The starting design is a nanobody of 126 residues, modelled against a helical surface and an adjoining loop of 5-carboxymethyl-2-hydroxymuconate isomerase from a Gammaproteobacteria bacterium.

Target sequence: MPHSIVEYSHSVEKQIDPEILLATVHQTISKSPLFGVNDVSTRSMRYTHYRLGSKKAGFIHVTVRLFQGRSDRDKAELTRQIGEAVEAMGLIDTQISCECVDIHLPSIYRSKV

Starting design: QVQLQESGGGLVQAGGSLRLSCAASGNIVKILSMGWYRQAPGKERELVASIYSDGKTNYADSVKGRFTISRDNAKNTVYLQMNSLKPEDTAVYYCAAFVLVPDPSDPSNTLYEQYWGQGTQVTVSS

The predicted pose of the binder on its target:
């Protein structure tokens, strides 16, 4: 049950439809053998105010929150795949980063729907 | 299956010119964008230039006025004309394409897909 969170600067939506960015990230994660196709949840947030050190650039940062127990190698391959998929969109002046974060299983609550 | 084939790299003296080509082949519904990226040893890959289906173009500041991206829609090919080359332009140049392809599980549907070429070396001697 991974949660994927796509954070992006407002400059990104001037270059590409954010729904396309969201769909690309979601599809990339859903193709991973680490997860079932119906288990992936993806959402986005646009940032109007931000800083990237002293640079005048935009950003896309993807956080994949997943259950613990995946190897560092599997996590790194997933983030590489997401990063390369987003990079291929041809966005100018946009820093791209992606990370995996383990979900704290002892404290998680999930409703049954 | 989509494939990208780059060509046109090589060795050139500073001040010279090269023209890179990238041909996309396969079952493509629509090319949304194509672009050129470069990676020098010990550096991160960076966007050099991109061109969108509506004709909009992007250029890295370091190449503006020297490089021109263009496309031939009939051949699904993008070109990068590189003029006034400098030693700092030395890198492996990669083509990438952002495309719509048919969904193999539902022929009435399309998927967003991204493809990268294998790269072509450009070396600019001083």
């Amino acid at each position: 049950m991974p949660h994927s969170i796509v954070e992006y600067s407002h400059s990104v939506e001037k270059q590409i439809d954010p729904e396309i960015l969201l769909a690309t990230v979601h599809q990339t994660i859903s193709k991973s053998p680490l997860f079932g196709v119906n288990d992936v949840s993806t959402r986005s947030m646009r940032y109007t105010h931000y800083r990237l050190g002293s640079k005048k650039a935009g950003f896309i940062h993807v956080t994949v929150r997943l259950f613990q127990g995946r190897s560092d190698r599997d996590k790194a391959e997933l983030t590489r795949q997401i990063g390369e998929a987003v990079e291929a969109m041809g966005l100018i002046d946009t820093q791209i980063s992606c990370e995996c974060v383990d979900i704290h299983l002892p404290s998680i609550y999930r409703s049954k729907v | 299956q989509v494939q990208l084939q780059e060509s046109g790299g090589g060795l050139v003296q500073a001040g010279g010119s090269l023209r890179l080509s990238c041909a996309a082949s396969g079952n493509i519904v629509k090319i949304l964008s194509m672009g050129w990226y470069r990676q020098a040893p010990g550096k991160e890959r960076e966007l050099v230039a991109s061109i969108y289906s509506d004709g909009k173009t992007n250029y890295a500041d370091s190449v503006k006025g020297r490089f021109t991206i263009s496309r031939d829609n009939a051949k699904n090919t993008v070109y990068l004309q590189m003029n006034s080359l400098k030693p700092e332009d030395t890198a492996v140049y990669y083509c990438a394409a952002f495309v719509l392809v048919p969904d193999p599980s539902d022929p009435s549907n399309t998927l967003y897909e991204q493809y990268w070429g294998q790269g072509t070396q450009v070396t600019v001697s001083s």

Residues are numbered sequentially along each chain, without an antibody numbering scheme. The binder's Ser33, Tyr37, Ser50, Tyr52 and Asn58 form hydrogen bonds to the target backbone around Met89 and Gly90, where a helix gives way to the loop. CDR3 lies across helical residues that include the target's Ile20, Gln27 and Ala88, while the binder's Arg45 and Glu113 form salt bridges with the target's Glu87 and Lys31, respectively.

Each step makes one substitution in the parent sequence, the best design up to that point. All structures, and all gains, losses and neutral effects, are computational estimates rather than measurements.

## Step 1: Tyr112 to Phe

Tyr112 to Phe is predicted to be strongly unfavorable for binding. This CDR3 tyrosine rests against the target's Ile20 and Ala23, and its backbone hydrogen-bonds to Gln27. Phenylalanine lacks only the hydroxyl, yet the variant cannot be placed reliably on the target, a result these contacts do not explain.

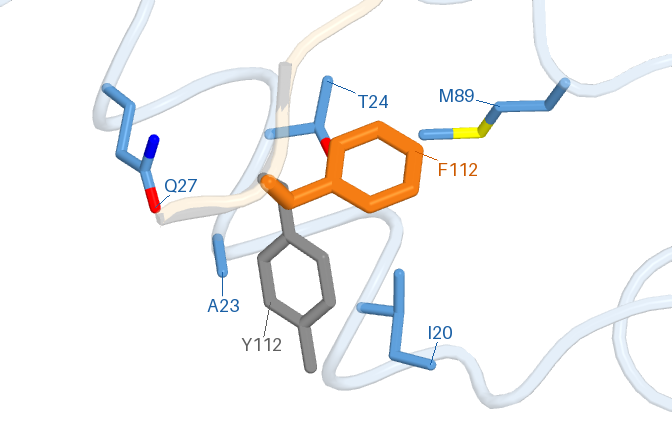
Tyr112 (gray) to Phe (orange), overlaid on the parent pose, with target residues Ile20, Ala23 and Gln27 in blue. Throughout, dashed lines are the polar contacts of just the one model drawn; only those that persist from model to model count as bonds in the text.

## Step 2: Ser50 to Trp

The Ser50 to Trp substitution is expected to leave the binder less able to bind the target. In CDR2, tryptophan lies against the target's Ala88, Met89 and Gly90 but gives up serine's hydrogen bond to the Gly90 backbone. The binder's Ser33, Tyr37 and Tyr52 also lose bonds to the target backbone, suggesting that the bulky ring disturbs its neighbors.

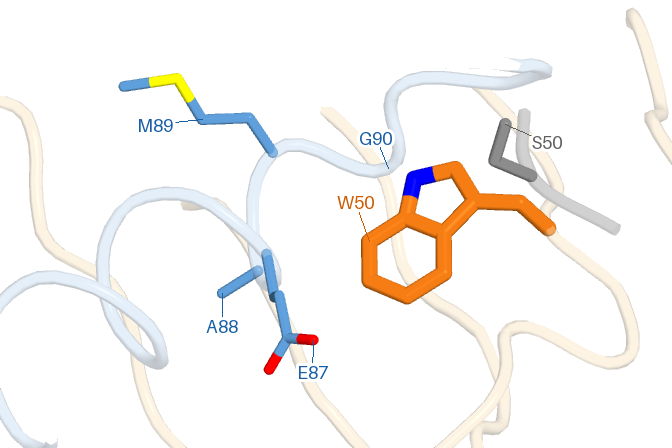
Ser50 to Trp, with target residues Ala88, Met89 and Gly90.

## Step 3: Tyr52 to Phe

With Tyr52 to Phe, the binder is expected to bind more tightly. The CDR2 tyrosine hydrogen-bonds to the backbone of the target's Met89 and Gly90, whereas phenylalanine only grazes these residues, Gln15 and Leu91. The hydroxyl appears dispensable, although the contacts do not show why removing it helps. Phe52 enters the parent sequence.

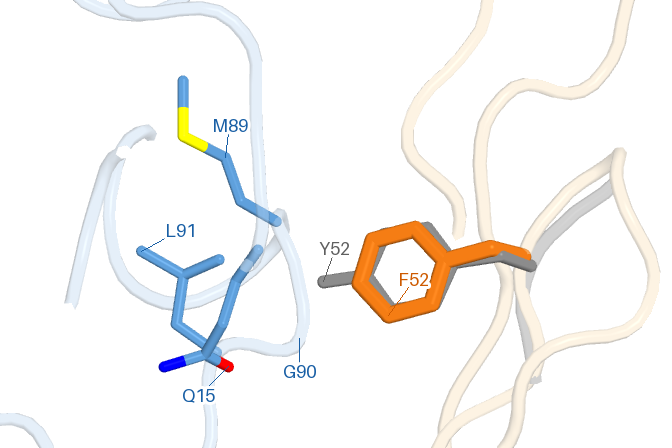
Tyr52 to Phe, with target residues Gln15, Met89, Gly90 and Leu91.

## Step 4: Lys56 to Tyr

For Lys56 to Tyr, the computed affinity shows a large decline from the parent sequence. In the parent, this CDR2 lysine hydrogen-bonds to the backbone of the target's Lys14. The variant has no dependable binding geometry, perhaps because a rigid ring cannot reach that backbone as the flexible amine does.

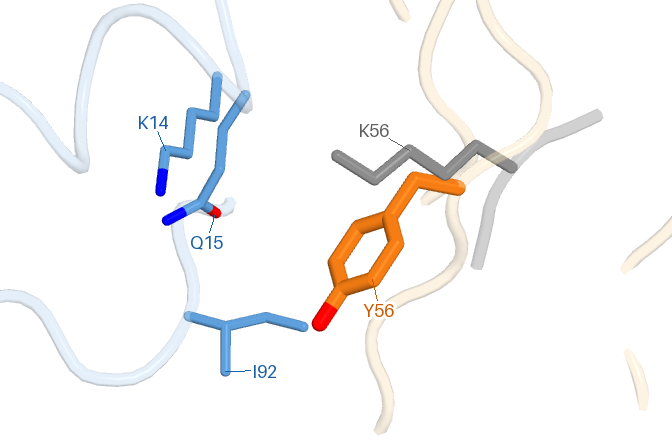
Lys56 to Tyr, with target residues Lys14, Gln15 and Ile92.

## Step 5: Tyr112 to Trp

The binder is modified by Tyr112 to Trp, and its predicted affinity falls sharply. Tyrosine fits against the target's Ile20, Ala23 and Gln27 in the current parent, while the tryptophan complex is uncertain. Since phenylalanine also fares badly, an aromatic ring alone seems insufficient here.

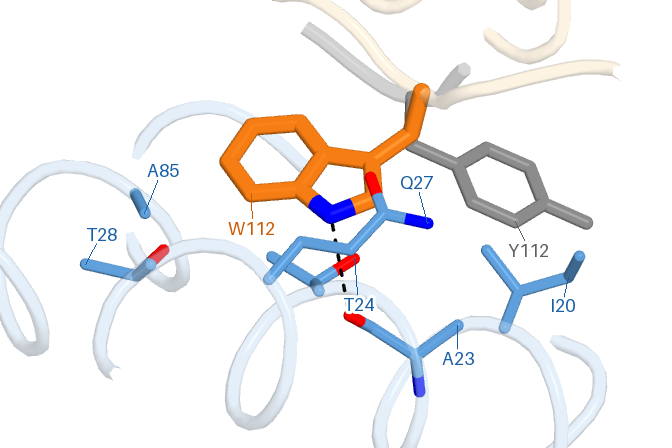
Tyr112 to Trp, with target residues Ile20, Ala23, Thr24 and Gln27.

## Step 6: Ser33 to Trp

Ser33 to Trp is computed to be highly unfavorable for binding. The small CDR1 serine hydrogen-bonds to the backbone of the target's Met89, and no credible pose emerges once it is replaced. There is probably too little room for an indole so close to the target's main chain.

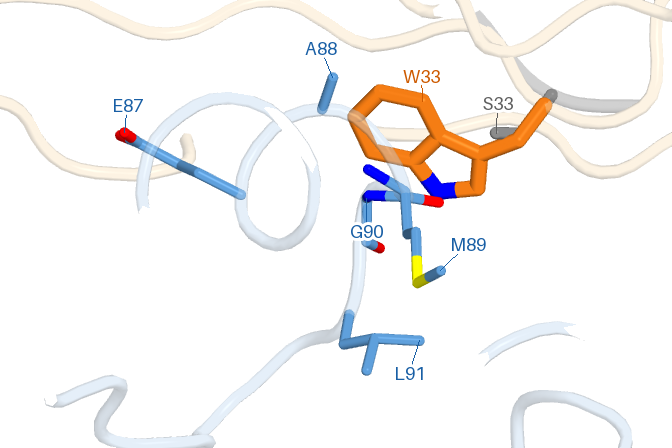
Ser33 to Trp, overlaid on the parent pose, with target residues Ala88, Met89 and Gly90.

## Step 7: Tyr112 to His

The Tyr112 to His variant is predicted to be much less able to bind the target. Histidine keeps contact with the target's Ile20 and Gln27, retains the backbone hydrogen bond and adds a side-chain bond to Gln27, but it no longer reaches Ala23. The added polar contact apparently cannot replace tyrosine's particular fit, which none of the alternative rings seems to reproduce.

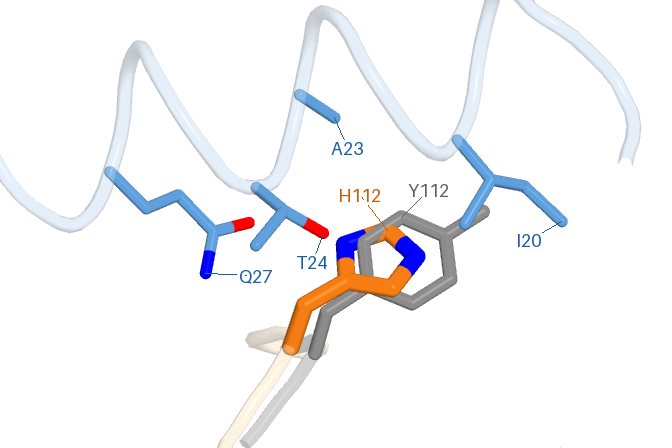
Tyr112 to His, with target residues Ile20, Ala23, Thr24 and Gln27.

## Step 8: Phe52 to Ile

With Phe52 to Ile, the binder is expected to bind far less tightly. Although phenylalanine only brushes the target around Gln15 and Gly90, the isoleucine variant cannot be positioned with confidence. A flat ring may support the local shape of CDR2 in a way that a branched chain does not.

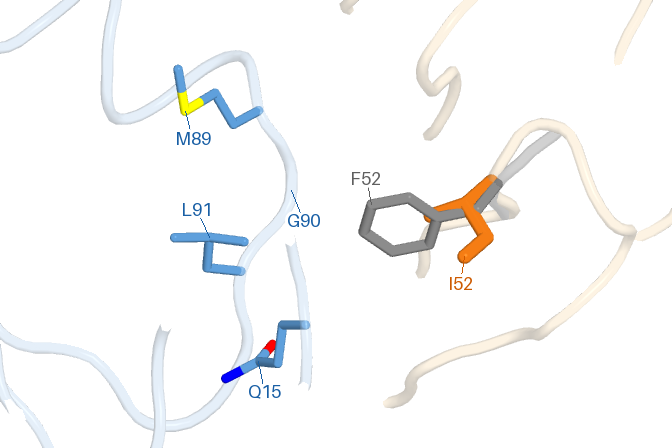
Phe52 to Ile, overlaid on the parent pose, with target residues Gln15, Met89 and Gly90.

## Step 9: Ser50 to Thr

For Ser50 to Thr, predicted affinity declines steeply from the parent sequence. Threonine preserves both the packing and the backbone hydrogen bond at the target's Gly90. Elsewhere, however, the binder's Ala96 loses contact with the target's Ala88, and its Trp116 loses the bond to the Glu84 backbone. As with tryptophan, added bulk at this position may shift how the whole binder sits.

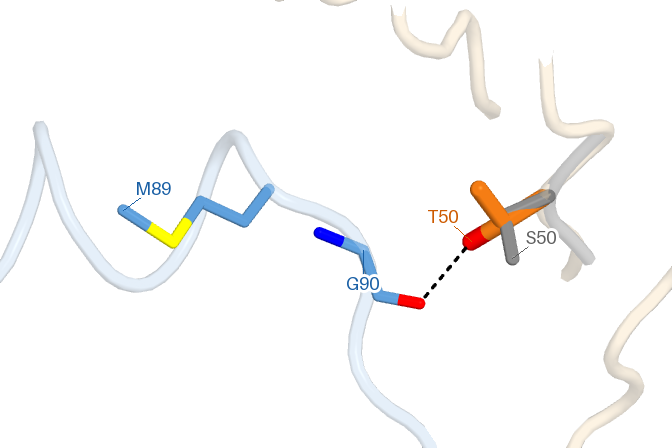
Ser50 to Thr, with target residues Met89 and Gly90.

## Step 10: Phe52 to Leu

The binder is altered by Phe52 to Leu, and its computed affinity drops markedly. The light contacts of phenylalanine near the target's Met89 and Leu91 give way to an uncertain complex. Leucine and isoleucine are both hydrophobic, so their shared outcome suggests that ring shape matters more than hydrophobicity here.

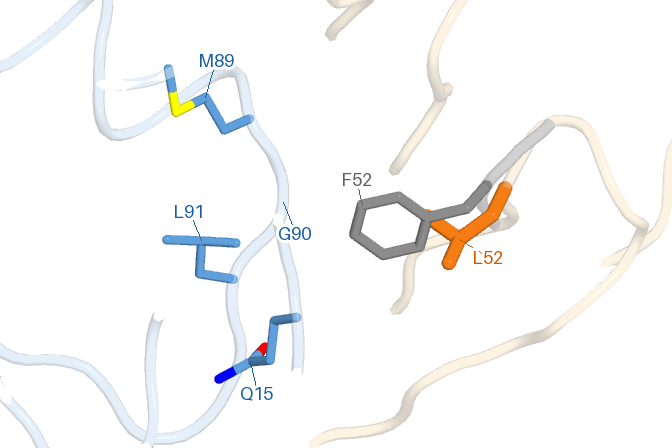
Phe52 to Leu, overlaid on the parent pose, with target residues Gln15, Met89 and Leu91.

## Step 11: Glu113 to Val

Glu113 to Val is predicted to be very unfavorable for binding. The CDR3 glutamate forms a salt bridge with the target's Lys31, to which valine can offer neither a charge nor a side-chain hydrogen bond. The variant lacks a reliable pose, possibly because the lysine loses its polar partner.

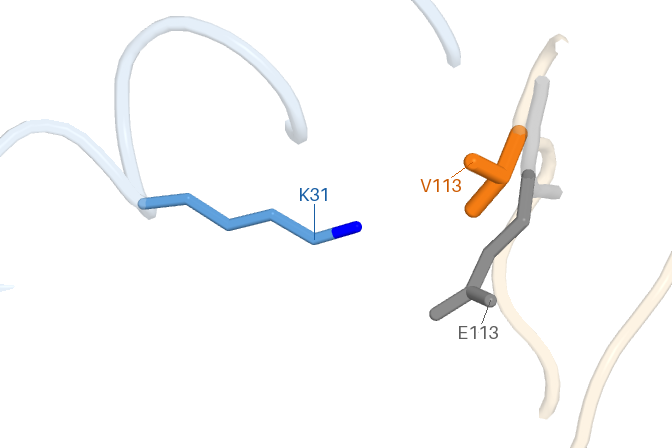
Glu113 to Val, overlaid on the parent pose, with target residue Lys31.

## Step 12: Asn58 to Trp

The Asn58 to Trp substitution is expected to leave the binder far less able to bind. In the parent, this CDR2 asparagine hydrogen-bonds to the target's Gln15 and the Gly90 backbone while resting on Ile92. Tryptophan yields no convincing complex, plausibly because it cannot bridge these groups as a compact amide can.

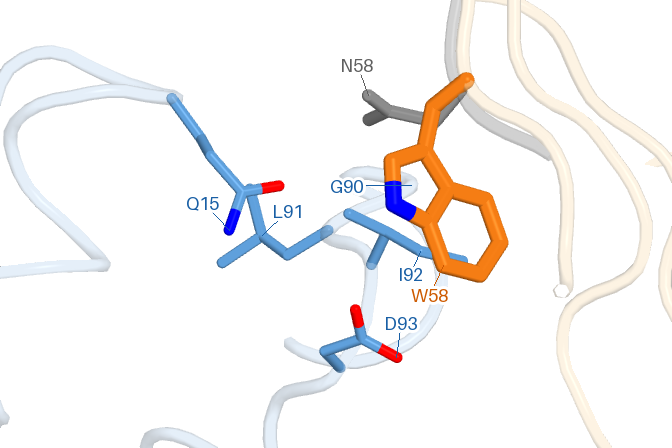
Asn58 to Trp, overlaid on the parent pose, with target residues Gln15, Gly90 and Ile92.

## Step 13: Phe98 to Trp

With Phe98 to Trp, the binder is predicted to bind much less tightly. This CDR3 phenylalanine occupies a hydrophobic patch formed by the target's Ile16, Ile20 and Met89. The variant's placement is doubtful, which suggests that the patch cannot accommodate the larger ring.

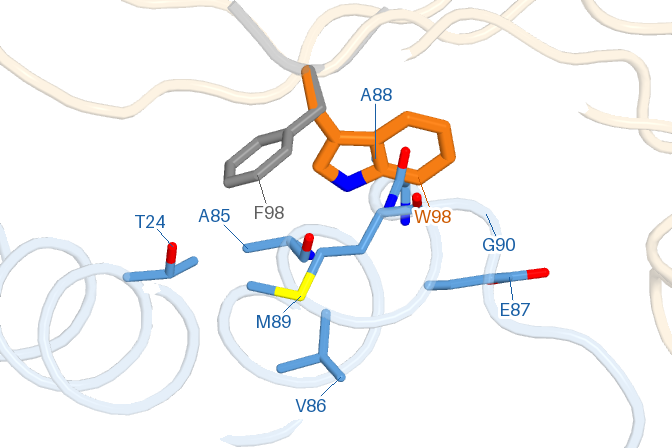
Phe98 to Trp, overlaid on the parent pose, with target residues Thr24, Ala85, Ala88 and Met89.

## Step 14: Ala96 to Val

For Ala96 to Val, the modelled affinity lies far below that of the parent sequence. At the base of CDR3, alanine meets the target's Ala88, a pairing of small side chains that allows close approach. Valine may hold the surfaces apart, though there is no trustworthy pose to confirm this.

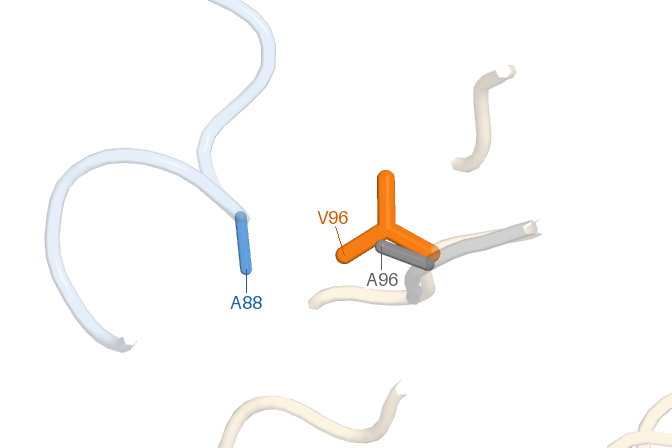
Ala96 to Val, overlaid on the parent pose, with target residue Ala88.

## Step 15: Glu113 to Asn

The binder is modified by Glu113 to Asn, and its predicted affinity holds roughly steady. A hydrogen bond replaces the salt bridge to the target's Lys31, and the binder's Phe98 loses contact with the target's Ile16. Set beside valine, this implies that a polar partner for the lysine can suffice without a charge. The parent sequence keeps Glu113.

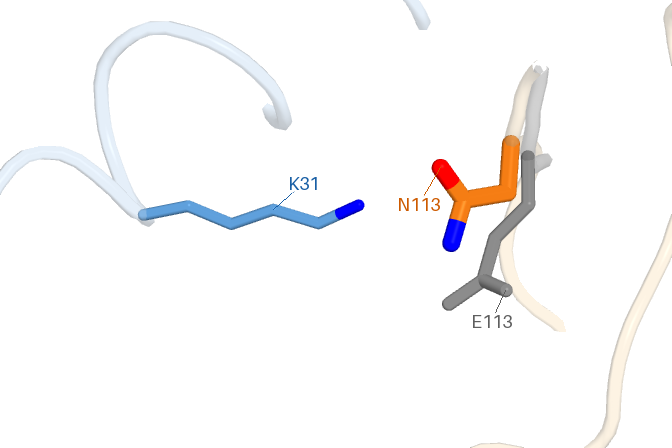
Glu113 to Asn, with target residue Lys31.

## Step 16: Gln114 to Tyr

Gln114 to Tyr is predicted to be favorable for binding. The CDR3 glutamine lies on the target's Ala85 and Ala88, and tyrosine extends this contact to Glu84. The binder's Trp116 gains a hydrogen bond to Glu84, while its Phe98 loses contact with the target's Ile16. The broad ring probably covers the small helical alanines more fully. Tyr114 is carried forward.

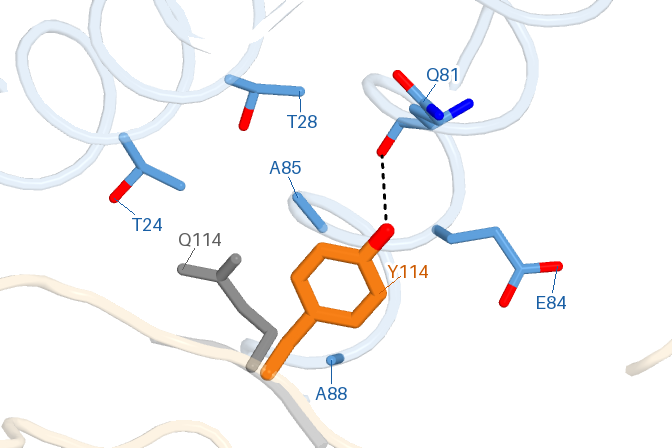
Gln114 to Tyr, with target residues Glu84, Ala85 and Ala88.

## The resulting design

The best design overall combines Tyr52 to Phe with Gln114 to Tyr. Its interface is modelled with confidence, and it is predicted to bind far better than the starting design.

Final sequence: QVQLQESGGGLVQAGGSLRLSCAASGNIVKILSMGWYRQAPGKERELVASIFSDGKTNYADSVKGRFTISRDNAKNTVYLQMNSLKPEDTAVYYCAAFVLVPDPSDPSNTLYEYYWGQGTQVTVSS

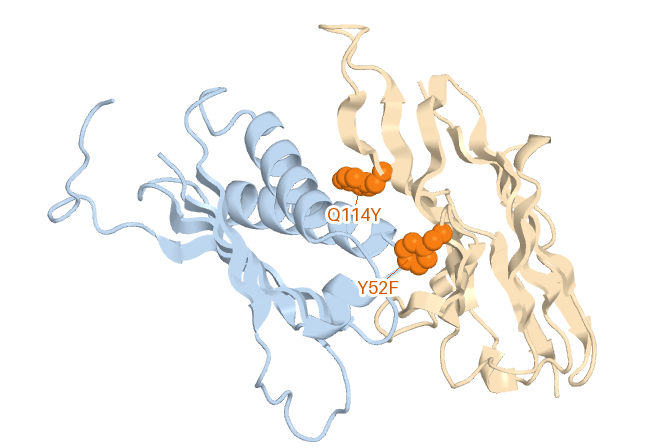
The whole final complex, with the target in pale blue, the binder in pale orange, and Phe52 and Tyr114 as orange spheres.

The predictions favor a binder that meets the target backbone at Met89 and Gly90 with compact polar side chains, namely Ser33, Ser50 and Asn58. Nearby, they favor an aromatic ring at binder position 52, preferably phenylalanine, and lysine over tyrosine at 56. Against the helices, the preferred binder residues are a small alanine at 96, phenylalanine at 98, tyrosines at 112 and 114, and glutamate or asparagine at 113 to partner the target's Lys31. The framework residues Tyr37, Arg45, Leu47 and Trp116 complete the interface, with Arg45 pairing with the target's Glu84 and Glu87, although no step tests them.

The changes to avoid, on these predictions, are added bulk at binder positions 33, 50, 58, 96 and 98, branched aliphatic chains at 52 and 113, and other rings in place of Tyr112.